Editing a nanobody against an FkbM methyltransferase domain protein

A phenylalanine on the target's N-terminal helix sits among two tryptophans, a tyrosine and an isoleucine of the starting nanobody. It marks a site rich in arginine and lysine on a methyltransferase FkbM domain-containing protein from Pseudomonadota. The structures here are computed, so every effect on binding is a prediction rather than a measurement.

Target sequence: MSIFTKTKQRFRRKRLFDLGIIPKEIDTAKLYGGDHGWVVDYSKLNSNSVVYSVGVGSNIDFDLALIQELKLKVYAFDPTPRSIEWIEKQSLSKSFKFIPVGLGSNDGEMEFFPPRKESSSHFSPIDRYNNLEVETIKAPVKTLKSIAQEFGHQTIDLLKMDIEGAEYEVIDNLEEQEVEINQILIEFHHMYKGISLDETKNAIDKLRKLGFELFHISQRTYEFSFRKT

Starting nanobody, numbered sequentially along its chain: DVQLVESGGGLVQAGGSLRLSCAASGFNIDYYDMYWGRQAPGKGREWVSGIDASDDDTYYASSVKGRFTISRDNAKNTLYLQMNNLKPEDTALYYCATDKDDYPSDDDDEIYWGQGTQVTVSS

The two are predicted to dock like this:
């Protein structure tokens, strides 16, 4: 990492610290899935745990690591054609269930904009192409309540959300979903135009009011791990 | 195709001013973090200034804070660096930069760089 990129990272961490966004580290935190992985409190998970992994993209290393190490099922969600095609080419565990539906604050359809990097599968509901003509897709989304009802789940033991800017509205409506959630992993998108760091701060405060405690922030400063206390 | 073209460099006496421009094409600069970096002979590239995509917050290396101002004109898709009270130690090749991915990267290989514009400050 050059002096240039070290300085970039330092400014991002300082902004979090200045806003009082500081994790309370725990002894039971573990990284699952390597370089594209997530830090999880494994002490609250077992083979009967309900795990929702939202925003698959082109990487399921996290999902597979959970399945292999904890002997549980993962319900994975991604409505985008690129991710669906990628999944169809994978040799999947029977414990991995893929559903071609996104997570949103209302049931329906959502317009998704393509990533700028050609190798990326990170479609976003945020328009990052202002006045540039691009092909978008419309894809189905459901609320957390609707998804949980479909599978007969009253409790979600682990929810991972990497939904490219839609996480803020999902968090706003979380209480209304009437679903118990014990652990949340979120990638926030306050680097996107129109999404400020203050919005991420407010989202974290809402999770704290719902009884969640922040216990990990990734080196990139965008992946956050919360557990219910 | 992403392209960054810097201009406005030159020779200036200490205490003088220059304004650098970076014309961007292939993307909308309003939606990306944009940076200025510089490289003096025999040194690595150093971070000079940045401007946030999300809320237009600006950031400066301590060596230039109070003297340099980063800005952008979204209608012209152009990034600027106003450099005032220039010192001989500001002599460097100045680069405009942005991230290749949809969000900031800590990997040097995931950054688009311009060709650079030379700034030379004489004593």
């Amino acid at each position: 990492m050059s002096i240039f990129t070290k300085t970039k990272q330092r400014f991002r961490r300082k902004r979090l610290f200045d806003l009082g966004i500081i994790p309370k580290e725990i002894d039971t935190a573990k990284l699952y899935g390597g370089d594209h992985g997530w830090v999880v409190d494994y002490s609250k998970l077992n083979s009967n745990s309900v795990v929702y992994s939202v925003g698959v993209g082109s990487n399921i290393d996290f999902d597979l690591a959970l399945i292999q190490e904890l002997k549980l099922k993962v319900y994975a969600f991604d409505p985008t054609p690129r991710s669906i095609e990628w999944i169809e080419k994978q040799s999947l565990s029977k414990s991995f269930k893929f559903i071609p539906v996104g997570l949103g604050s209302n049931d329906g359809e959502m317009e998704f904009f393509p990533p700028r990097k050609e190798s990326s599968s990170h479609f976003s509901p945020i328009d990052r192409y202002n006045n540039l003509e691009v092909e978008t897709i419309k894809a189905p989304v459901k609320t957390l309540k609707s998804i949980a009802q479909e599978f007969g789940h009253q409790t979600i033991d682990l929810l991972k959300m990497d939904i490219e800017g839609a996480e803020y509205e999902v968090i706003d409506n979380l209480e209304e979903q009437e679903v118990e959630i014990n652990q949340i992993l979120i990638e926030f998108h306050h680097m996107y135009k129109g999404i400020s760091l203050d919005e991420t701060k407010n989202a974290i405060d809402k999770l704290r009011k719902l009884g969640f405690e922040l216990f990990h922030i990734s080196q990139r400063t965008y992946e956050f791990s919360f557990r219910k206390t | 195709d992403v392209q960054l073209v810097e201009s406005g460099g030159g020779l200036v006496q200490a205490g003088g001013s220059l304004r650098l421009s970076c014309a961007a094409s292939g993307f909308n600069i309003d939606y990306y973090d944009m940076y200025w970096g510089r490289q003096a002979p025999g040194k690595g590239r150093e971070w000079v200034s940045g401007i946030d995509a999300s809320d237009d917050d600006t950031y400066y290396a301590s060596s230039v804070k109070g003297r340099f101002t980063i800005s952008r004109d979204n209608a012209k898709n152009t990034l600027y660096l106003q450099m005032n009270n220039l010192k001989p130690e500001d002599t460097a090749l100045y680069y405009c930069a942005t991230d290749k991915d949809d969000y900031p990267s800590d990997d040097d290989d995931e950054i688009y760089w311009g060709q650079g514009t030379q700034v030379t400050v004489s004593s």

Trial 1 makes N28D in CDR1, which is predicted to be tolerated, with no real change. The asparagine only grazes target N130 and the aspartate finds no lasting partner, so the starting design stays.

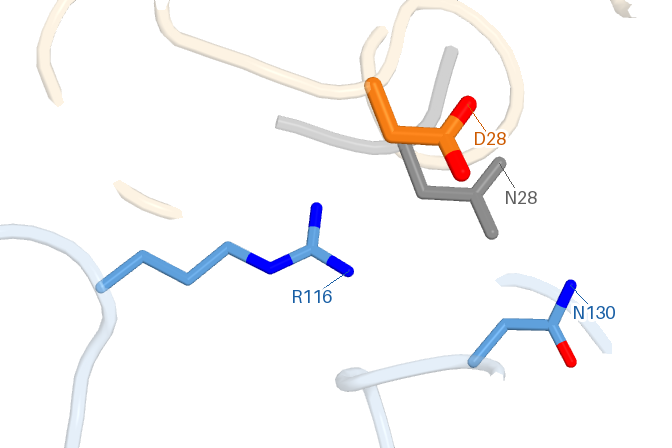
N28D near target R116 and N130, with the old side chain gray, the new one orange and target residues blue. In every panel, a dashed line is a polar contact in that particular model; the text goes by what most predictions agree on, which may be fewer bonds.

Trial 2 pairs D30Y in CDR1 with Y59K in CDR2, and the model finds binding far less likely. Binder D30 normally forms a salt bridge with target K193, while binder Y59 lies against target F11 and hydrogen-bonds to R15. The variant has no reliable pose, but removing an acid and adding a lysine plausibly suits this positive surface poorly.

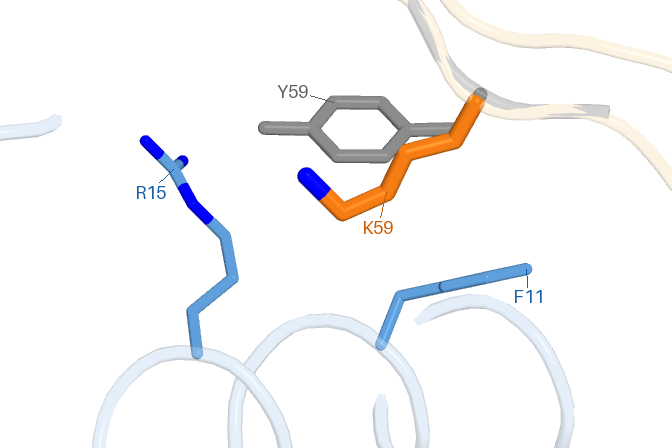
Y59K overlaid on the earlier pose, beside target F11 and R15.

Trial 3, S54Y in CDR2 with D101H in CDR3, is predicted to be severely damaging. Beforehand, binder S54 hydrogen-bonds to the backbone of target H190, and binder D101 only brushes target K117. A tyrosine may be too bulky to replace that serine, though the variant cannot be placed with confidence and neither edit is tested alone.

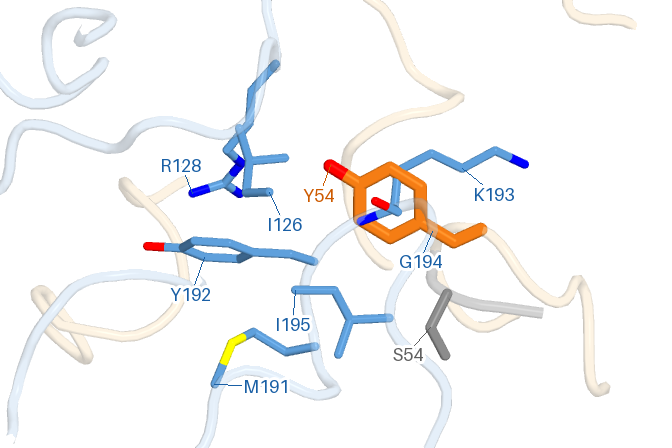
S54Y overlaid on the earlier pose, near target M191, Y192 and K193.

Trial 4 combines S54Y, D57P and Y103T, leaving the nanobody much less likely to bind, by the model. Binder position 54 trades its hydrogen bond for packing against target M191, and the proline touches target R15 without the aspartate's salt bridge. In CDR3, the threonine gives up the tyrosine's contacts with target M191 and R220. The pose shifts and binder D55 also loses R15; new salt bridges from binder D33 to target K8 and R12 apparently do not compensate.

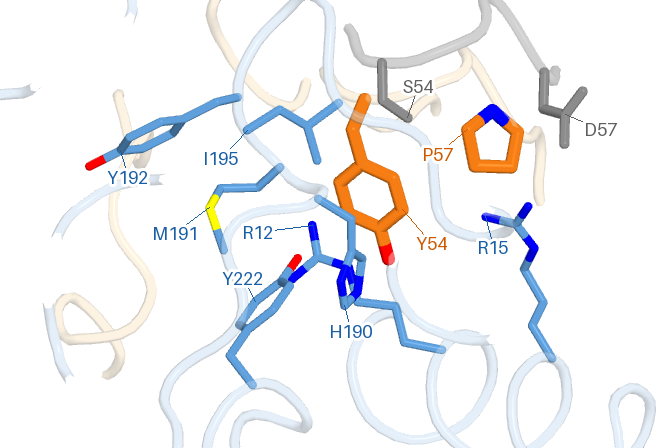
S54Y and D57P, with target R15, H190 and M191.

In trial 5, N28D and Y103D together are predicted to be highly damaging. No dependable pose emerges. Because N28D alone is tolerated, suspicion falls on Y103D, which may put a charge against the nonpolar side chain of target M191.

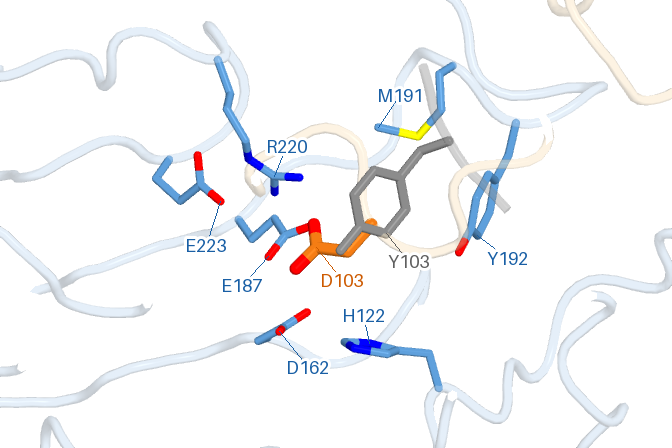
Y103D overlaid on the earlier pose, among target E187, M191 and R220.

Trial 7 follows a further combination, trial 6, in which S54Q, K100Y and D106S make binding far less likely in the model. Binder K100 has no stable contact to lose, but binder D106 hydrogen-bonds to target Q9 and pairs with R12, and binder S54 holds the target H190 backbone. Losing these polar links could explain the result, although the new pose is uncertain.

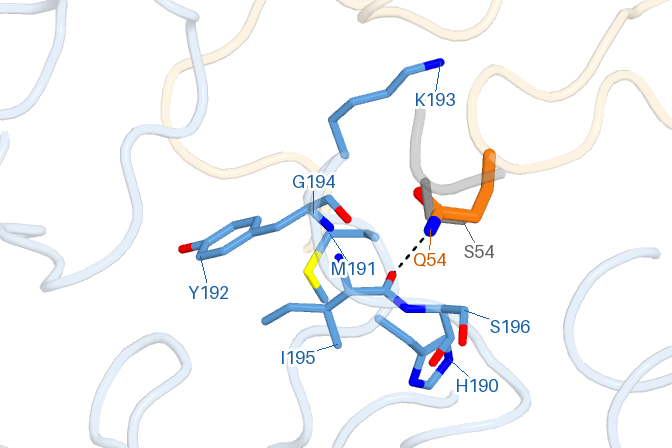
S54Q beside target residues H190 through S196.

Trial 7 makes D52L in CDR2 and is predicted to be advantageous. A salt bridge to target R15 becomes packing against the same arginine. Binder S54 gains contact with target M191, while binder Y59 lets go of R15. Since binder D55 and D57 already pair with R15, a third acid may be worth less than a nonpolar neighbor for its long side chain. This becomes the best design so far.

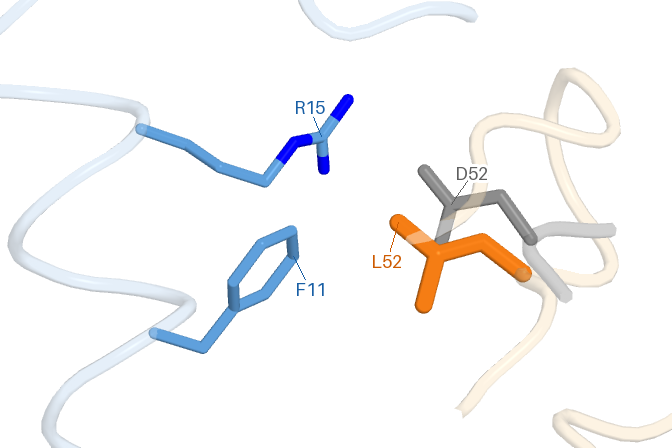
D52L with target F11 and R15.

Trial 8 adds D30E, and predicted binding is essentially unchanged. The longer acid keeps the packing and salt bridge with target K193, suggesting that either length serves. The edit is not kept.

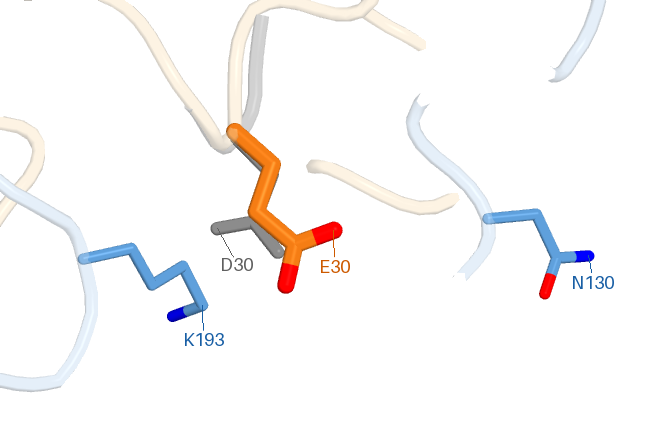
D30E with target N130 and K193.

With Y32R in CDR1 and D102P in CDR3, trial 9 is more likely to bind, by the model. The proline replaces a salt bridge to target R128 with packing across R128, Y129 and Y192. Binder D101 gains a hydrogen bond to target Y129, and binder Y59 regains target R15. The new arginine sits near the like charge of target R116, which the tyrosine hardly touched, so the proline seems the likelier contributor, though no trial separates them. Both edits join D52L in the best design so far.

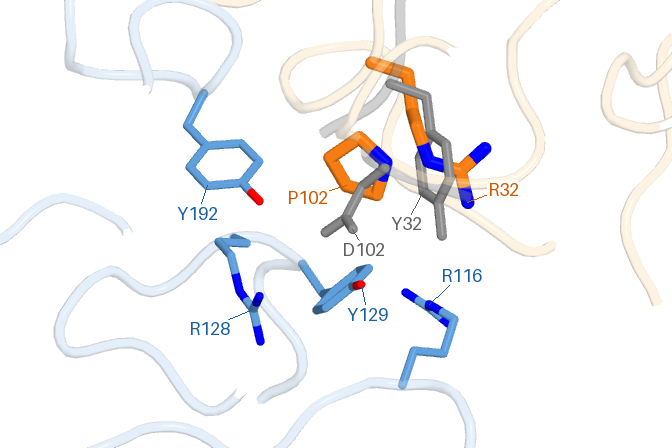
D102P and Y32R, with target R116, R128, Y129 and Y192.

Trial 10 puts A53Y and D57Y into CDR2, a pair predicted to be very damaging. Binder Y53 reaches the backbone of target Y192 and G194, where the alanine made little contact. Binder Y57 hydrogen-bonds to target K14 but gives up the salt bridge to R15. The pose moves and binder D30 loses target K193, so the rings may gain their contacts at the expense of the overall fit.

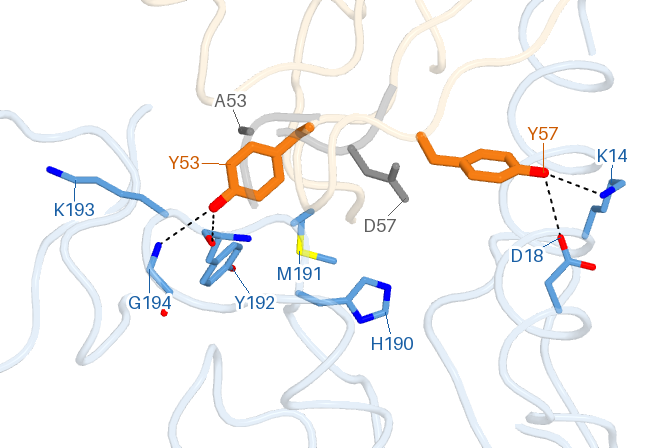
A53Y and D57Y, with target K14, M191, Y192 and G194.

Trial 11 brings together N28D, Y103S and E110D, and the combination is predicted to be advantageous. Binder D28 now hydrogen-bonds to target N130. The serine keeps contact with target M191 and Y192 but drops the tyrosine's contacts with E187, R220 and Y222, while the backbone of binder P104 gains a hydrogen bond to target R220. Binder position 110 loses its salt bridge to target K117. A smaller residue may let CDR3 settle differently, but the contacts do not clearly explain the gain. All three edits carry forward.

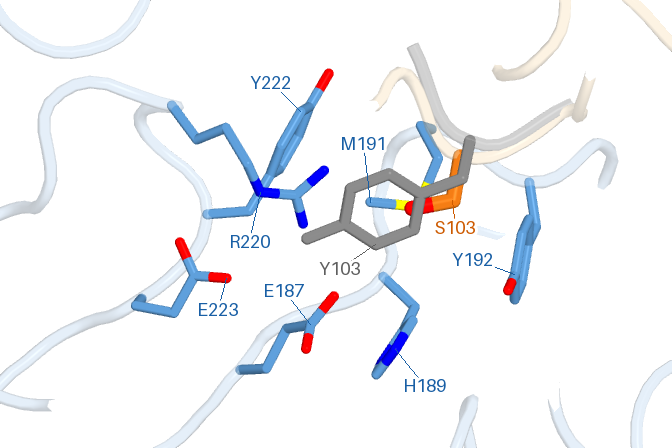
Y103S among target E187, M191, Y192, R220 and Y222.

Trial 12 makes F27Q, Y31N and L52V, and the model finds it less likely to bind than the best design so far. The glutamine adds hydrogen bonds to target R116 and E118. The asparagine exchanges aromatic packing against target Y129, N130 and K193 for a hydrogen bond to the R128 backbone. Valine still touches target R15, but binder Y59 no longer rests on it. Lost packing may outweigh the new polar contacts.

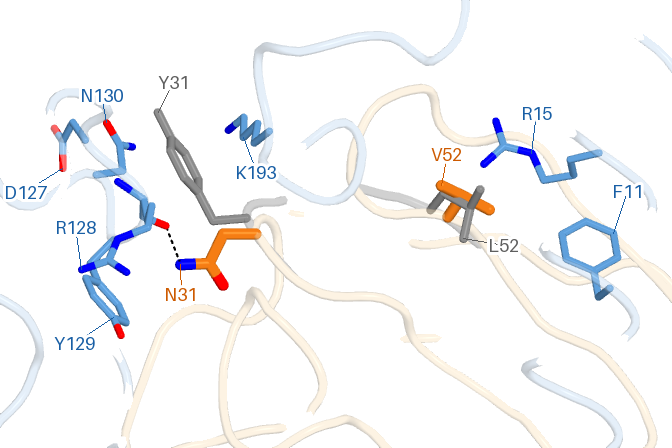
Y31N and L52V, with target R15, R128, Y129, N130 and K193.

Trial 13, D106Y alone, is predicted to be damaging. The tyrosine lies against target Q9 and R220 but loses the aspartate's hydrogen bond to Q9 and salt bridge with R12. This CDR3 position appears to need charge more than bulk.

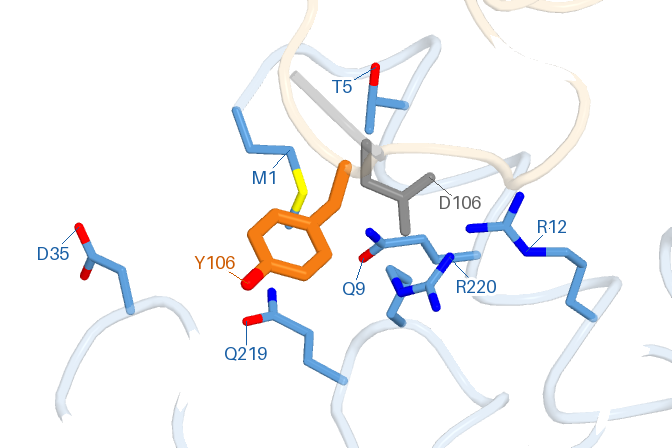
D106Y with target T5, Q9, R12 and R220.

Trial 14 makes D99E in CDR3, which the model treats as neutral. Either acid forms the salt bridge with target K8, and the aspartate stays.

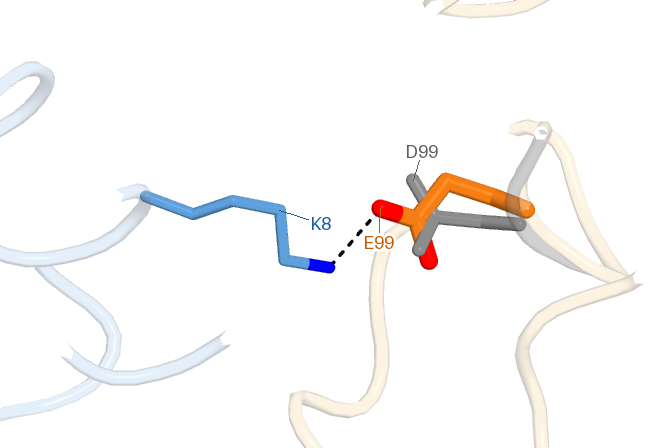
D99E with target K8.

The overall best design comes from trial 11. It carries N28D, Y32R, D52L, D102P, Y103S and E110D, and by the model it is far more likely to bind than the start, with a confidently predicted interface.

Final sequence: DVQLVESGGGLVQAGGSLRLSCAASGFDIDYRDMYWGRQAPGKGREWVSGILASDDDTYYASSVKGRFTISRDNAKNTLYLQMNNLKPEDTALYYCATDKDPSPSDDDDDIYWGQGTQVTVSS

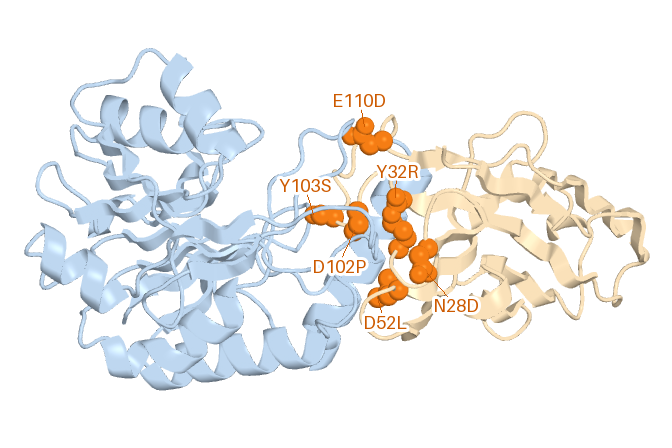
The final complex, with the target pale blue, the binder pale orange and side chains that differ from the start as orange spheres.

The predictions favor acids facing this target's positive charges: binder 30 at target K193, 55 and 57 at R15, 99 at K8, and 106 at R12. Aspartate or glutamate serves at 30 and 99. Binder Y35, W47, I111 and W113 surround target F4, although no edit tests them.

Alongside these charges, the predictions favor packing from the binder: leucine at 52, tyrosines retained at 31 and 59, and proline at 102 with serine at 103, the last two supported only in combination with other edits. They argue against tyrosine at 106 and, from combined edits, against larger residues at 53 and 54, aspartate at 103, and removing the acids at 30 and 57.